Biochemist: The target is RNA polymerase subunit sigma-70 from Turicibacter, with this sequence: MELEKVIQVVLTTDKQAYEQIIKRYYSSIYHYVYQQVGDVEVSKELCQDIFFEAYRSLKRYNSKKASFQTWLYKIANYRCIDYLRSKAYQQRTFDGEDELETLSESSDDALTRLIKEEKAQKINQLMRTCLKPKYERIMRYYFYADLSPQEIAILEKTSVKTIYTIIKRSLDKLKIALGGDCHE

The starting minibinder is: DKEEEKRAKDKRKLWRKIEKLIKEGKITYKEIYKKLKKFADKHNPSEEILEIYYSIFKIELEEYKKKQ

Structural biologist: Every structure and outcome we discuss is a computational prediction, not a measurement.

Biochemist: What does E19D/E48F/I56Y do?

Structural biologist: It ranks worse than the start, which remains our baseline. It shortens an acid in the binder's first helix and adds two aromatic rings to the third. Neither design has a reliable placement on the target, so contacts can't explain the difference.

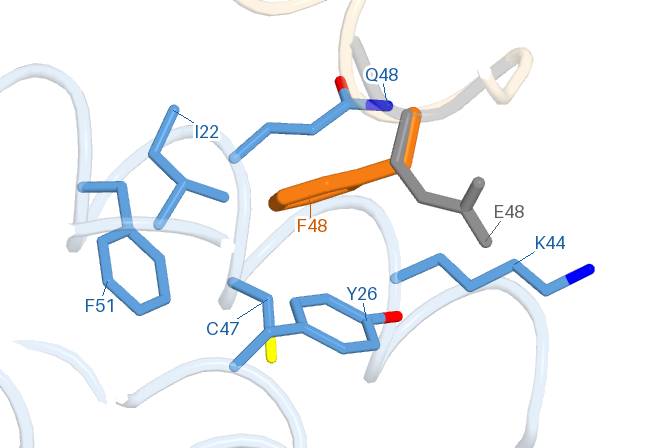
E48F near target Ile22, Tyr26 and Phe51, with the old binder laid onto the new pose (old side chain gray, new orange, target residues blue). Each close-up shows one of several predicted models, with close polar atoms joined by dashes; a bond that most other predictions lack is treated as absent in the text.

Biochemist: And E48D/Y53N/I59Y, all in the third helix?

Structural biologist: That ranks better and becomes the baseline. The binder now has a defined position: its Asp48 forms a salt bridge with target Lys15 and touches target Tyr55, its Asn53 meets target Gln48, and its Tyr59 lies against target Ile22, Lys23 and Tyr26. The mutations arrive together, so none gets individual credit here.

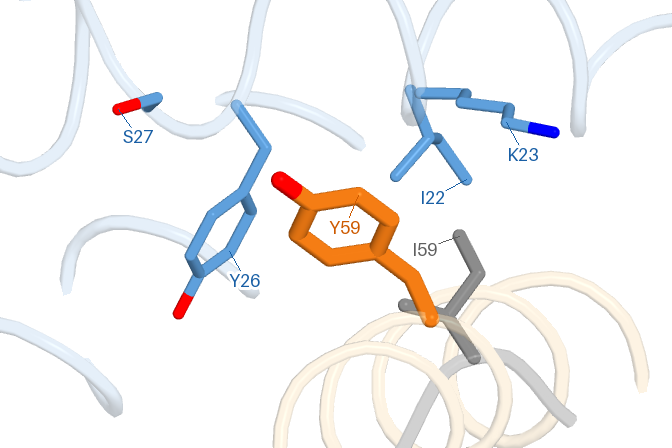
I59Y beside target Ile22, Lys23, Tyr26 and Ser27.

Biochemist: What about E51I, in the same helix?

Structural biologist: It ranks better and is carried forward. Binder Glu51 has no consistent partner, whereas isoleucine rests against target Lys15 and Gln16. Binder Asp48 also gains a hydrogen bond to target Tyr55. Polar side chains have nonpolar stems, which probably suit a hydrophobic neighbour.

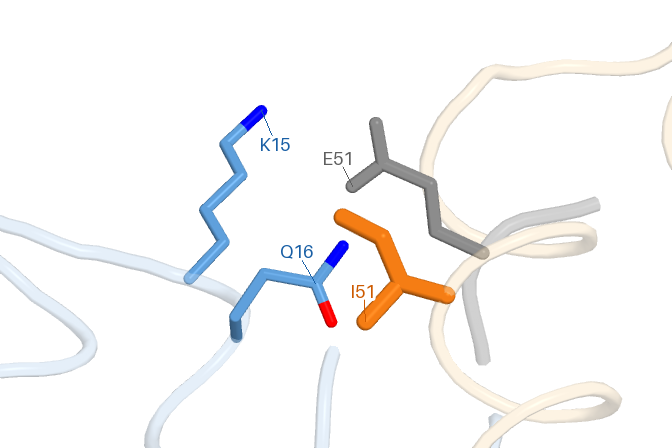
E51I beside target Lys15 and Gln16.

Biochemist: How does E47Y/D48N/K58E fare?

Structural biologist: Far worse, with no dependable placement. In the baseline, binder Asp48 pairs with target Lys15 and binder Lys58 with target Glu19, while binder Glu47 only grazes that lysine. Neutralizing one bridging charge and reversing the other plausibly does the damage.

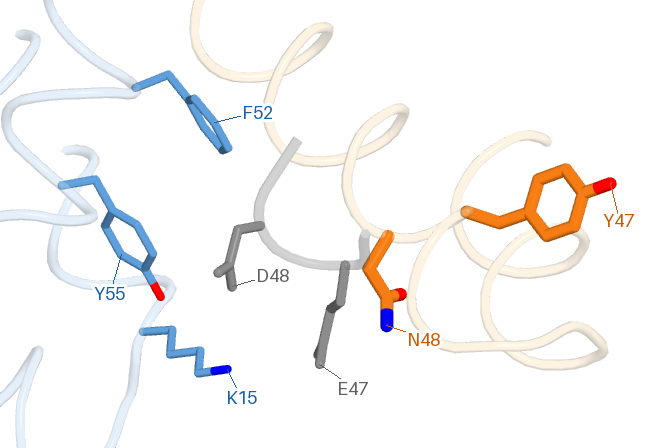
D48N/E47Y laid onto the baseline pose, near target Lys15, Phe52 and Tyr55.

Biochemist: And E47W/I49V/K58H?

Structural biologist: This also ranks far worse, and its position is uncertain. Histidine, mostly uncharged, is a poor substitute for lysine opposite target Glu19. But the design also trims binder Ile49, which touches target Phe52, and adds a bulky ring near target Lys15, so the cause is unresolved.

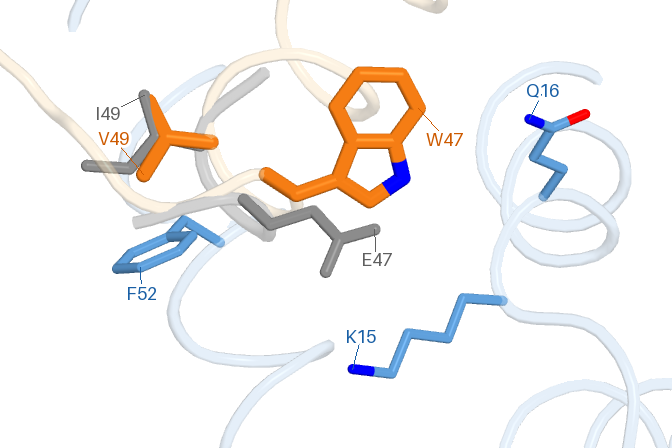
I49V/E47W with target Lys15, Gln16 and Phe52.

Biochemist: What happens with Y59E alone?

Structural biologist: The design ranks far worse and no longer settles on the target. Binder Tyr59 covers target Lys23 and Tyr26 in the baseline. Glutamate could in principle pair with that lysine, so I infer that the ring's broad surface matters more here than an opposite charge.

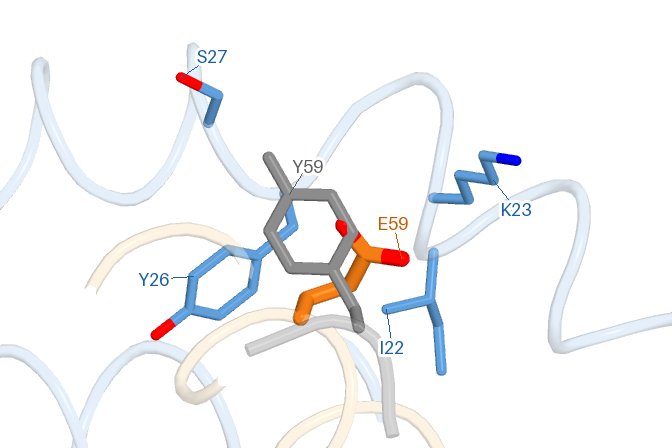
Y59E with target Ile22, Lys23, Tyr26 and Ser27.

Biochemist: How about S46V/E62R?

Structural biologist: It ranks far worse. The binder adopts a different pose: its loop residue Ser46 brushes target Phe52, but Val46 sits among target Ile123, Leu171, Leu174 and Lys175. Binder Glu62 bridges to target Lys23 despite lying near target Glu19, whereas Arg62 finds no lasting partner. Either mutation could drive the shift.

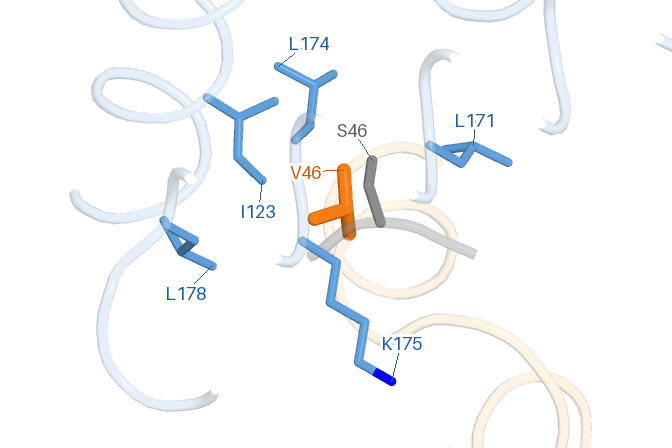
S46V near target Ile123, Leu171, Leu174 and Lys175, with the old binder laid onto the new pose.

Biochemist: And R16K/E62I?

Structural biologist: Again far worse, with no trustworthy pose. Isoleucine cannot replace binder Glu62's salt bridge to target Lys23. In the first helix, binder Arg16 pairs with target Glu41, and lysine keeps the charge but changes the geometry. Both designs that replace Glu62 suffer, though neither isolates it.

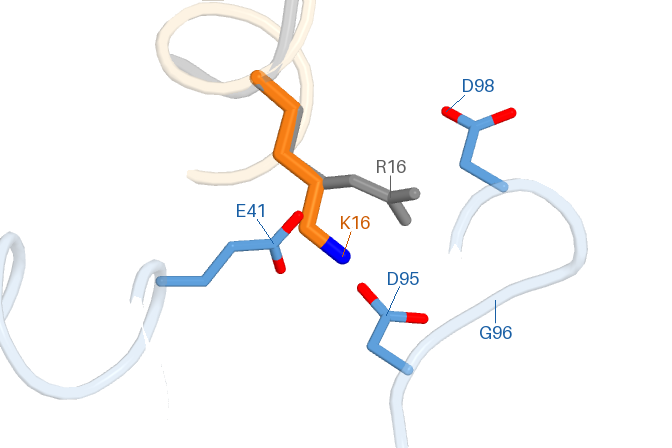
R16K laid onto the baseline pose, with target Glu41, Asp95 and Asp98.

Biochemist: What does I51V do?

Structural biologist: It ranks about the same, so isoleucine stays. Valine keeps contact with target Lys15 but not Gln16. Binder Asp48 trades its hydrogen bond to target Tyr55 for contact with target Phe52 and a bridge to target Arg56, and binder Asn53 gains a hydrogen bond to target Gln48. These changes may offset one another.

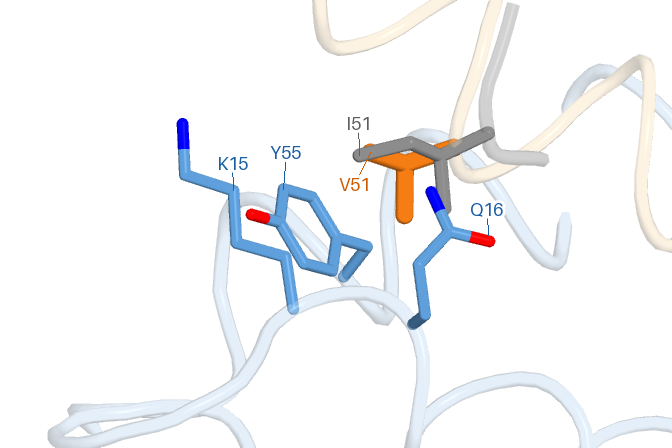
I51V beside target Lys15, Gln16 and Tyr55.

Biochemist: And I51E/I52L/N53G?

Structural biologist: That design ranks far worse and cannot be placed reliably. It undoes the helpful E51I and reshapes binder Ile52, which nestles among target Tyr18, Phe51, Phe52 and Tyr55. Binder Asn53 only skims target Gln48, but glycine there could loosen the helix. All three may contribute.

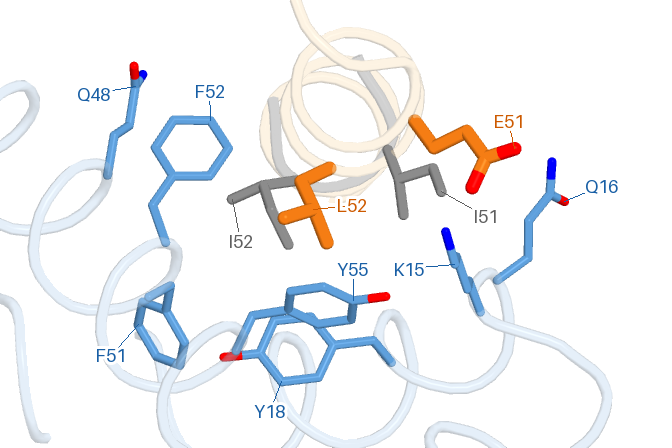
I52L/I51E with target Lys15, Gln16, Tyr18, Phe51, Phe52 and Tyr55.

Biochemist: How does Y29E/E60F compare?

Structural biologist: It ranks better, giving a new baseline. Binder Glu60 hydrogen-bonds to target Tyr26 and bridges to target Lys44; phenylalanine gives up both to lean on the tyrosine. Binder Arg12 gains a bridge to target Glu45, and binder Asn53 replaces binder Trp15 in hydrogen bonding to target Gln48. Position 29, in the binder's second helix, has no stable target contact either way. Ring contact is a plausible explanation, but it isn't isolated.

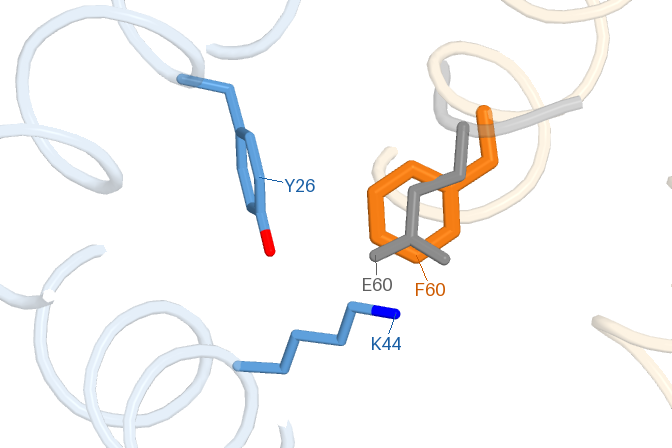
E60F beside target Tyr26 and Lys44.

Biochemist: What about I56F?

Structural biologist: It ranks worse. Phenylalanine keeps the isoleucine's contacts with target Ile22, Tyr26 and Gln48 and also reaches target Phe51, but binder Asn53 loses its hydrogen bond to target Gln48. The larger ring may crowd this spot, so touching more residues needn't help.

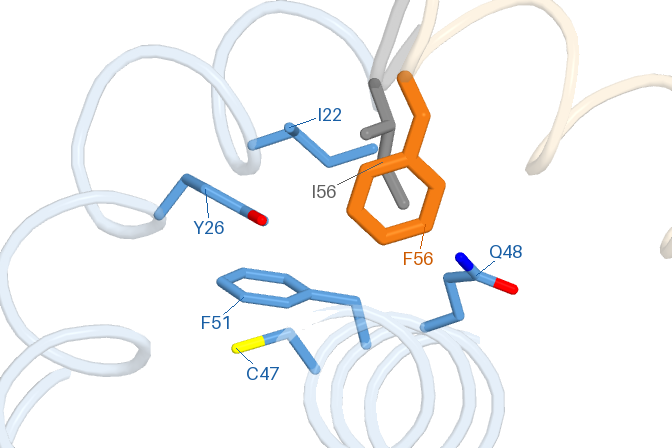
I56F among target Ile22, Tyr26, Gln48 and Phe51.

Biochemist: And D48R/Y54R?

Structural biologist: Far worse. Binder Arg48 lies against target Phe52 and Tyr55, but loses the aspartate's bridge to target Lys15 and hydrogen bond to Tyr55, and brings positive charge near target Arg56. Binder Arg16 also loses its bridge to target Glu41. Position 54 hardly reaches target Gln16 in either form, so I suspect the charge reversal.

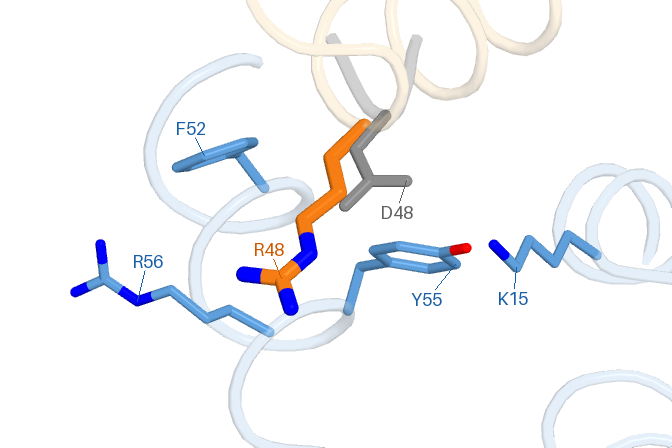
D48R with target Lys15, Phe52, Tyr55 and Arg56.

Biochemist: What comes of I49F/I52V?

Structural biologist: It ranks better, and both mutations join the baseline. Binder Val52 touches target Phe51 as well as Tyr18, Phe52 and Tyr55, the isoleucine's partners. Binder Phe49 only brushes target Gln48 and Phe52, where Ile49 sits against the latter. Binder Glu47 takes over from Asp48 in bridging to target Lys15, while the first helix loses polar links to target Gln48 and Glu41. Valine may fit the aromatic cluster better, but the contacts don't settle it.

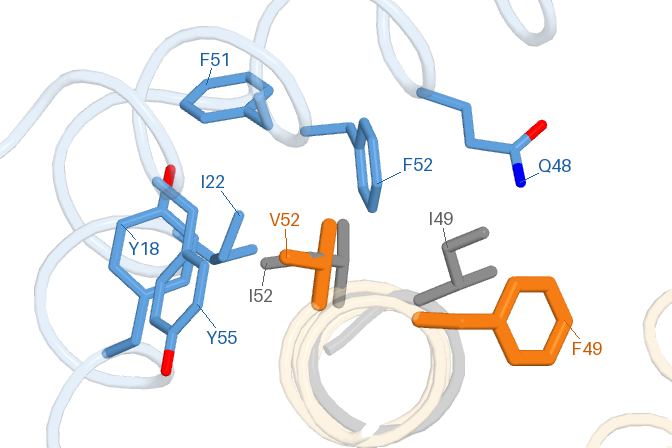
I52V/I49F with target Tyr18, Gln48, Phe51, Phe52 and Tyr55.

Biochemist: And R12Y/I51Y?

Structural biologist: This pair ranks far worse. Binder Tyr12 still touches target Glu45 but cannot make arginine's salt bridge. Binder Tyr51 keeps target Lys15 and Gln16 but loses Tyr55, and binder Glu47's bridge to Lys15 disappears. Lost charge pairing and extra bulk could both matter.

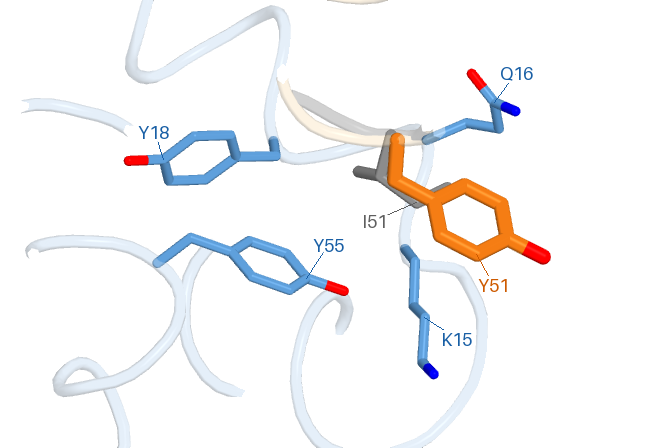
I51Y with target Lys15, Gln16, Tyr18 and Tyr55.

Biochemist: How about R7M/K13E/S55G?

Structural biologist: The ranking is essentially unchanged, and the baseline stays. Binder positions 7 and 13 have no regular target partners before or after. Binder Ser55 touches target Glu19 and Ile22 and hydrogen-bonds to Glu19's backbone. Glycine loses that bond and most of the contact, and binder Tyr59 slips off Ile22, so these interactions seem dispensable here.

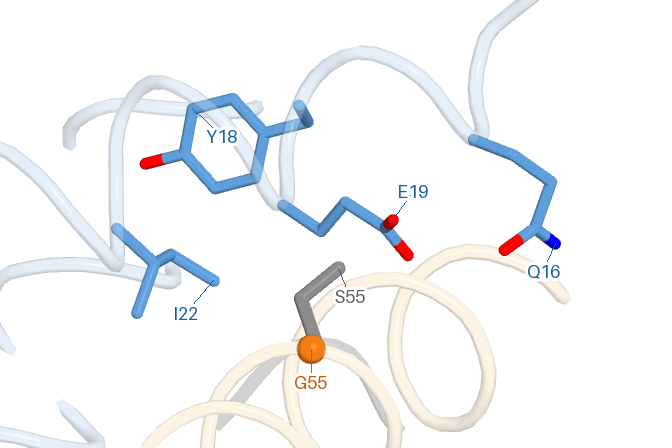
S55G beside target Gln16, Tyr18, Glu19 and Ile22.

Biochemist: What does F49V/F60N do?

Structural biologist: It ranks worse. Binder Val49 meets target Phe52 more fully than phenylalanine does, but binder Asn60 scarcely reaches target Tyr26, and binder Ser55 loses its hydrogen bond to target Glu19. That fits a useful role for the ring at 60, without proving it.

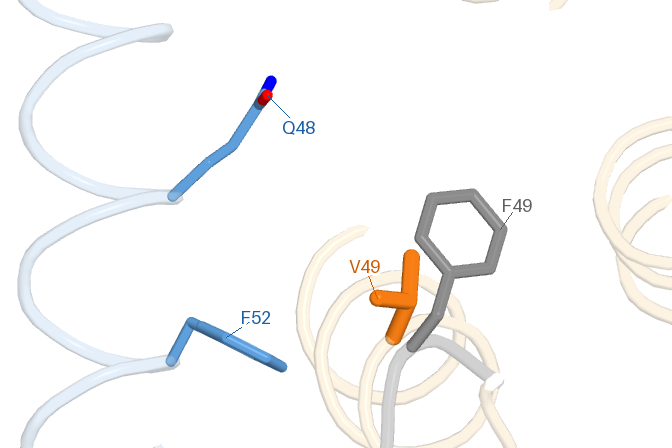
F49V beside target Gln48 and Phe52.

Biochemist: And S55D/I56Y?

Structural biologist: It ranks far worse, with no convincing placement. In the baseline pose, aspartate would replace serine's hydrogen bond with a negative charge beside target Glu19. Tyrosine would add bulk against target Ile22 and Gln48, where phenylalanine already ranks worse. Repulsion and crowding are both plausible.

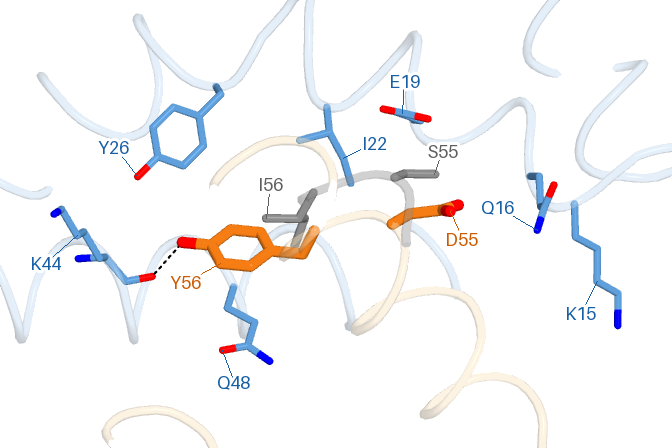
S55D/I56Y with target Glu19, Ile22, Tyr26 and Gln48.

Biochemist: Which design is best overall?

Structural biologist: The one carrying Y29E/E48D/I49F/E51I/I52V/Y53N/I59Y/E60F. It ranks far better than the start and has a confidently predicted interface. Its sequence is: DKEEEKRAKDKRKLWRKIEKLIKEGKITEKEIYKKLKKFADKHNPSEDFLIVNYSIFKYFLEEYKKKQ

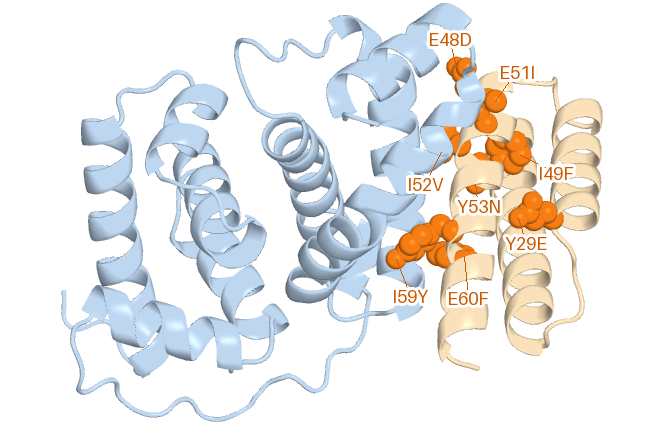
The whole final complex, with the target pale blue, the binder pale orange and side chains that differ from the start as orange spheres.

Biochemist: So what does this target want from a binder?

Structural biologist: The predictions favor a nonpolar stripe along the binder's third helix, with size matched to each site. That means isoleucine or valine at 51 against target Lys15 and Gln16, a compact branched residue at 52 in the target's aromatic cluster, and isoleucine at 56 against target Ile22. Rings suit 59 and 60, around target Tyr26, with the clearest evidence for binder Tyr59.

Around that stripe they favor complementary polar groups, though this evidence comes mostly from combined mutations. Binder Glu47, Asp48 and Glu62 pair with target Lys15, Arg56 and Lys23, respectively. Binder Lys58 pairs with target Glu19, and binder Asn53 hydrogen-bonds to target Gln48. From the first helix, binder Arg12 and Glu19 bridge to target Glu45 and Lys44.

The predictions argue against a ring at binder position 56 and glutamate at 51 or 59. Less certainly, they disfavor a ring at 51, an acid at 55, and removing or reversing the charges at 12, 48, 58 and 62.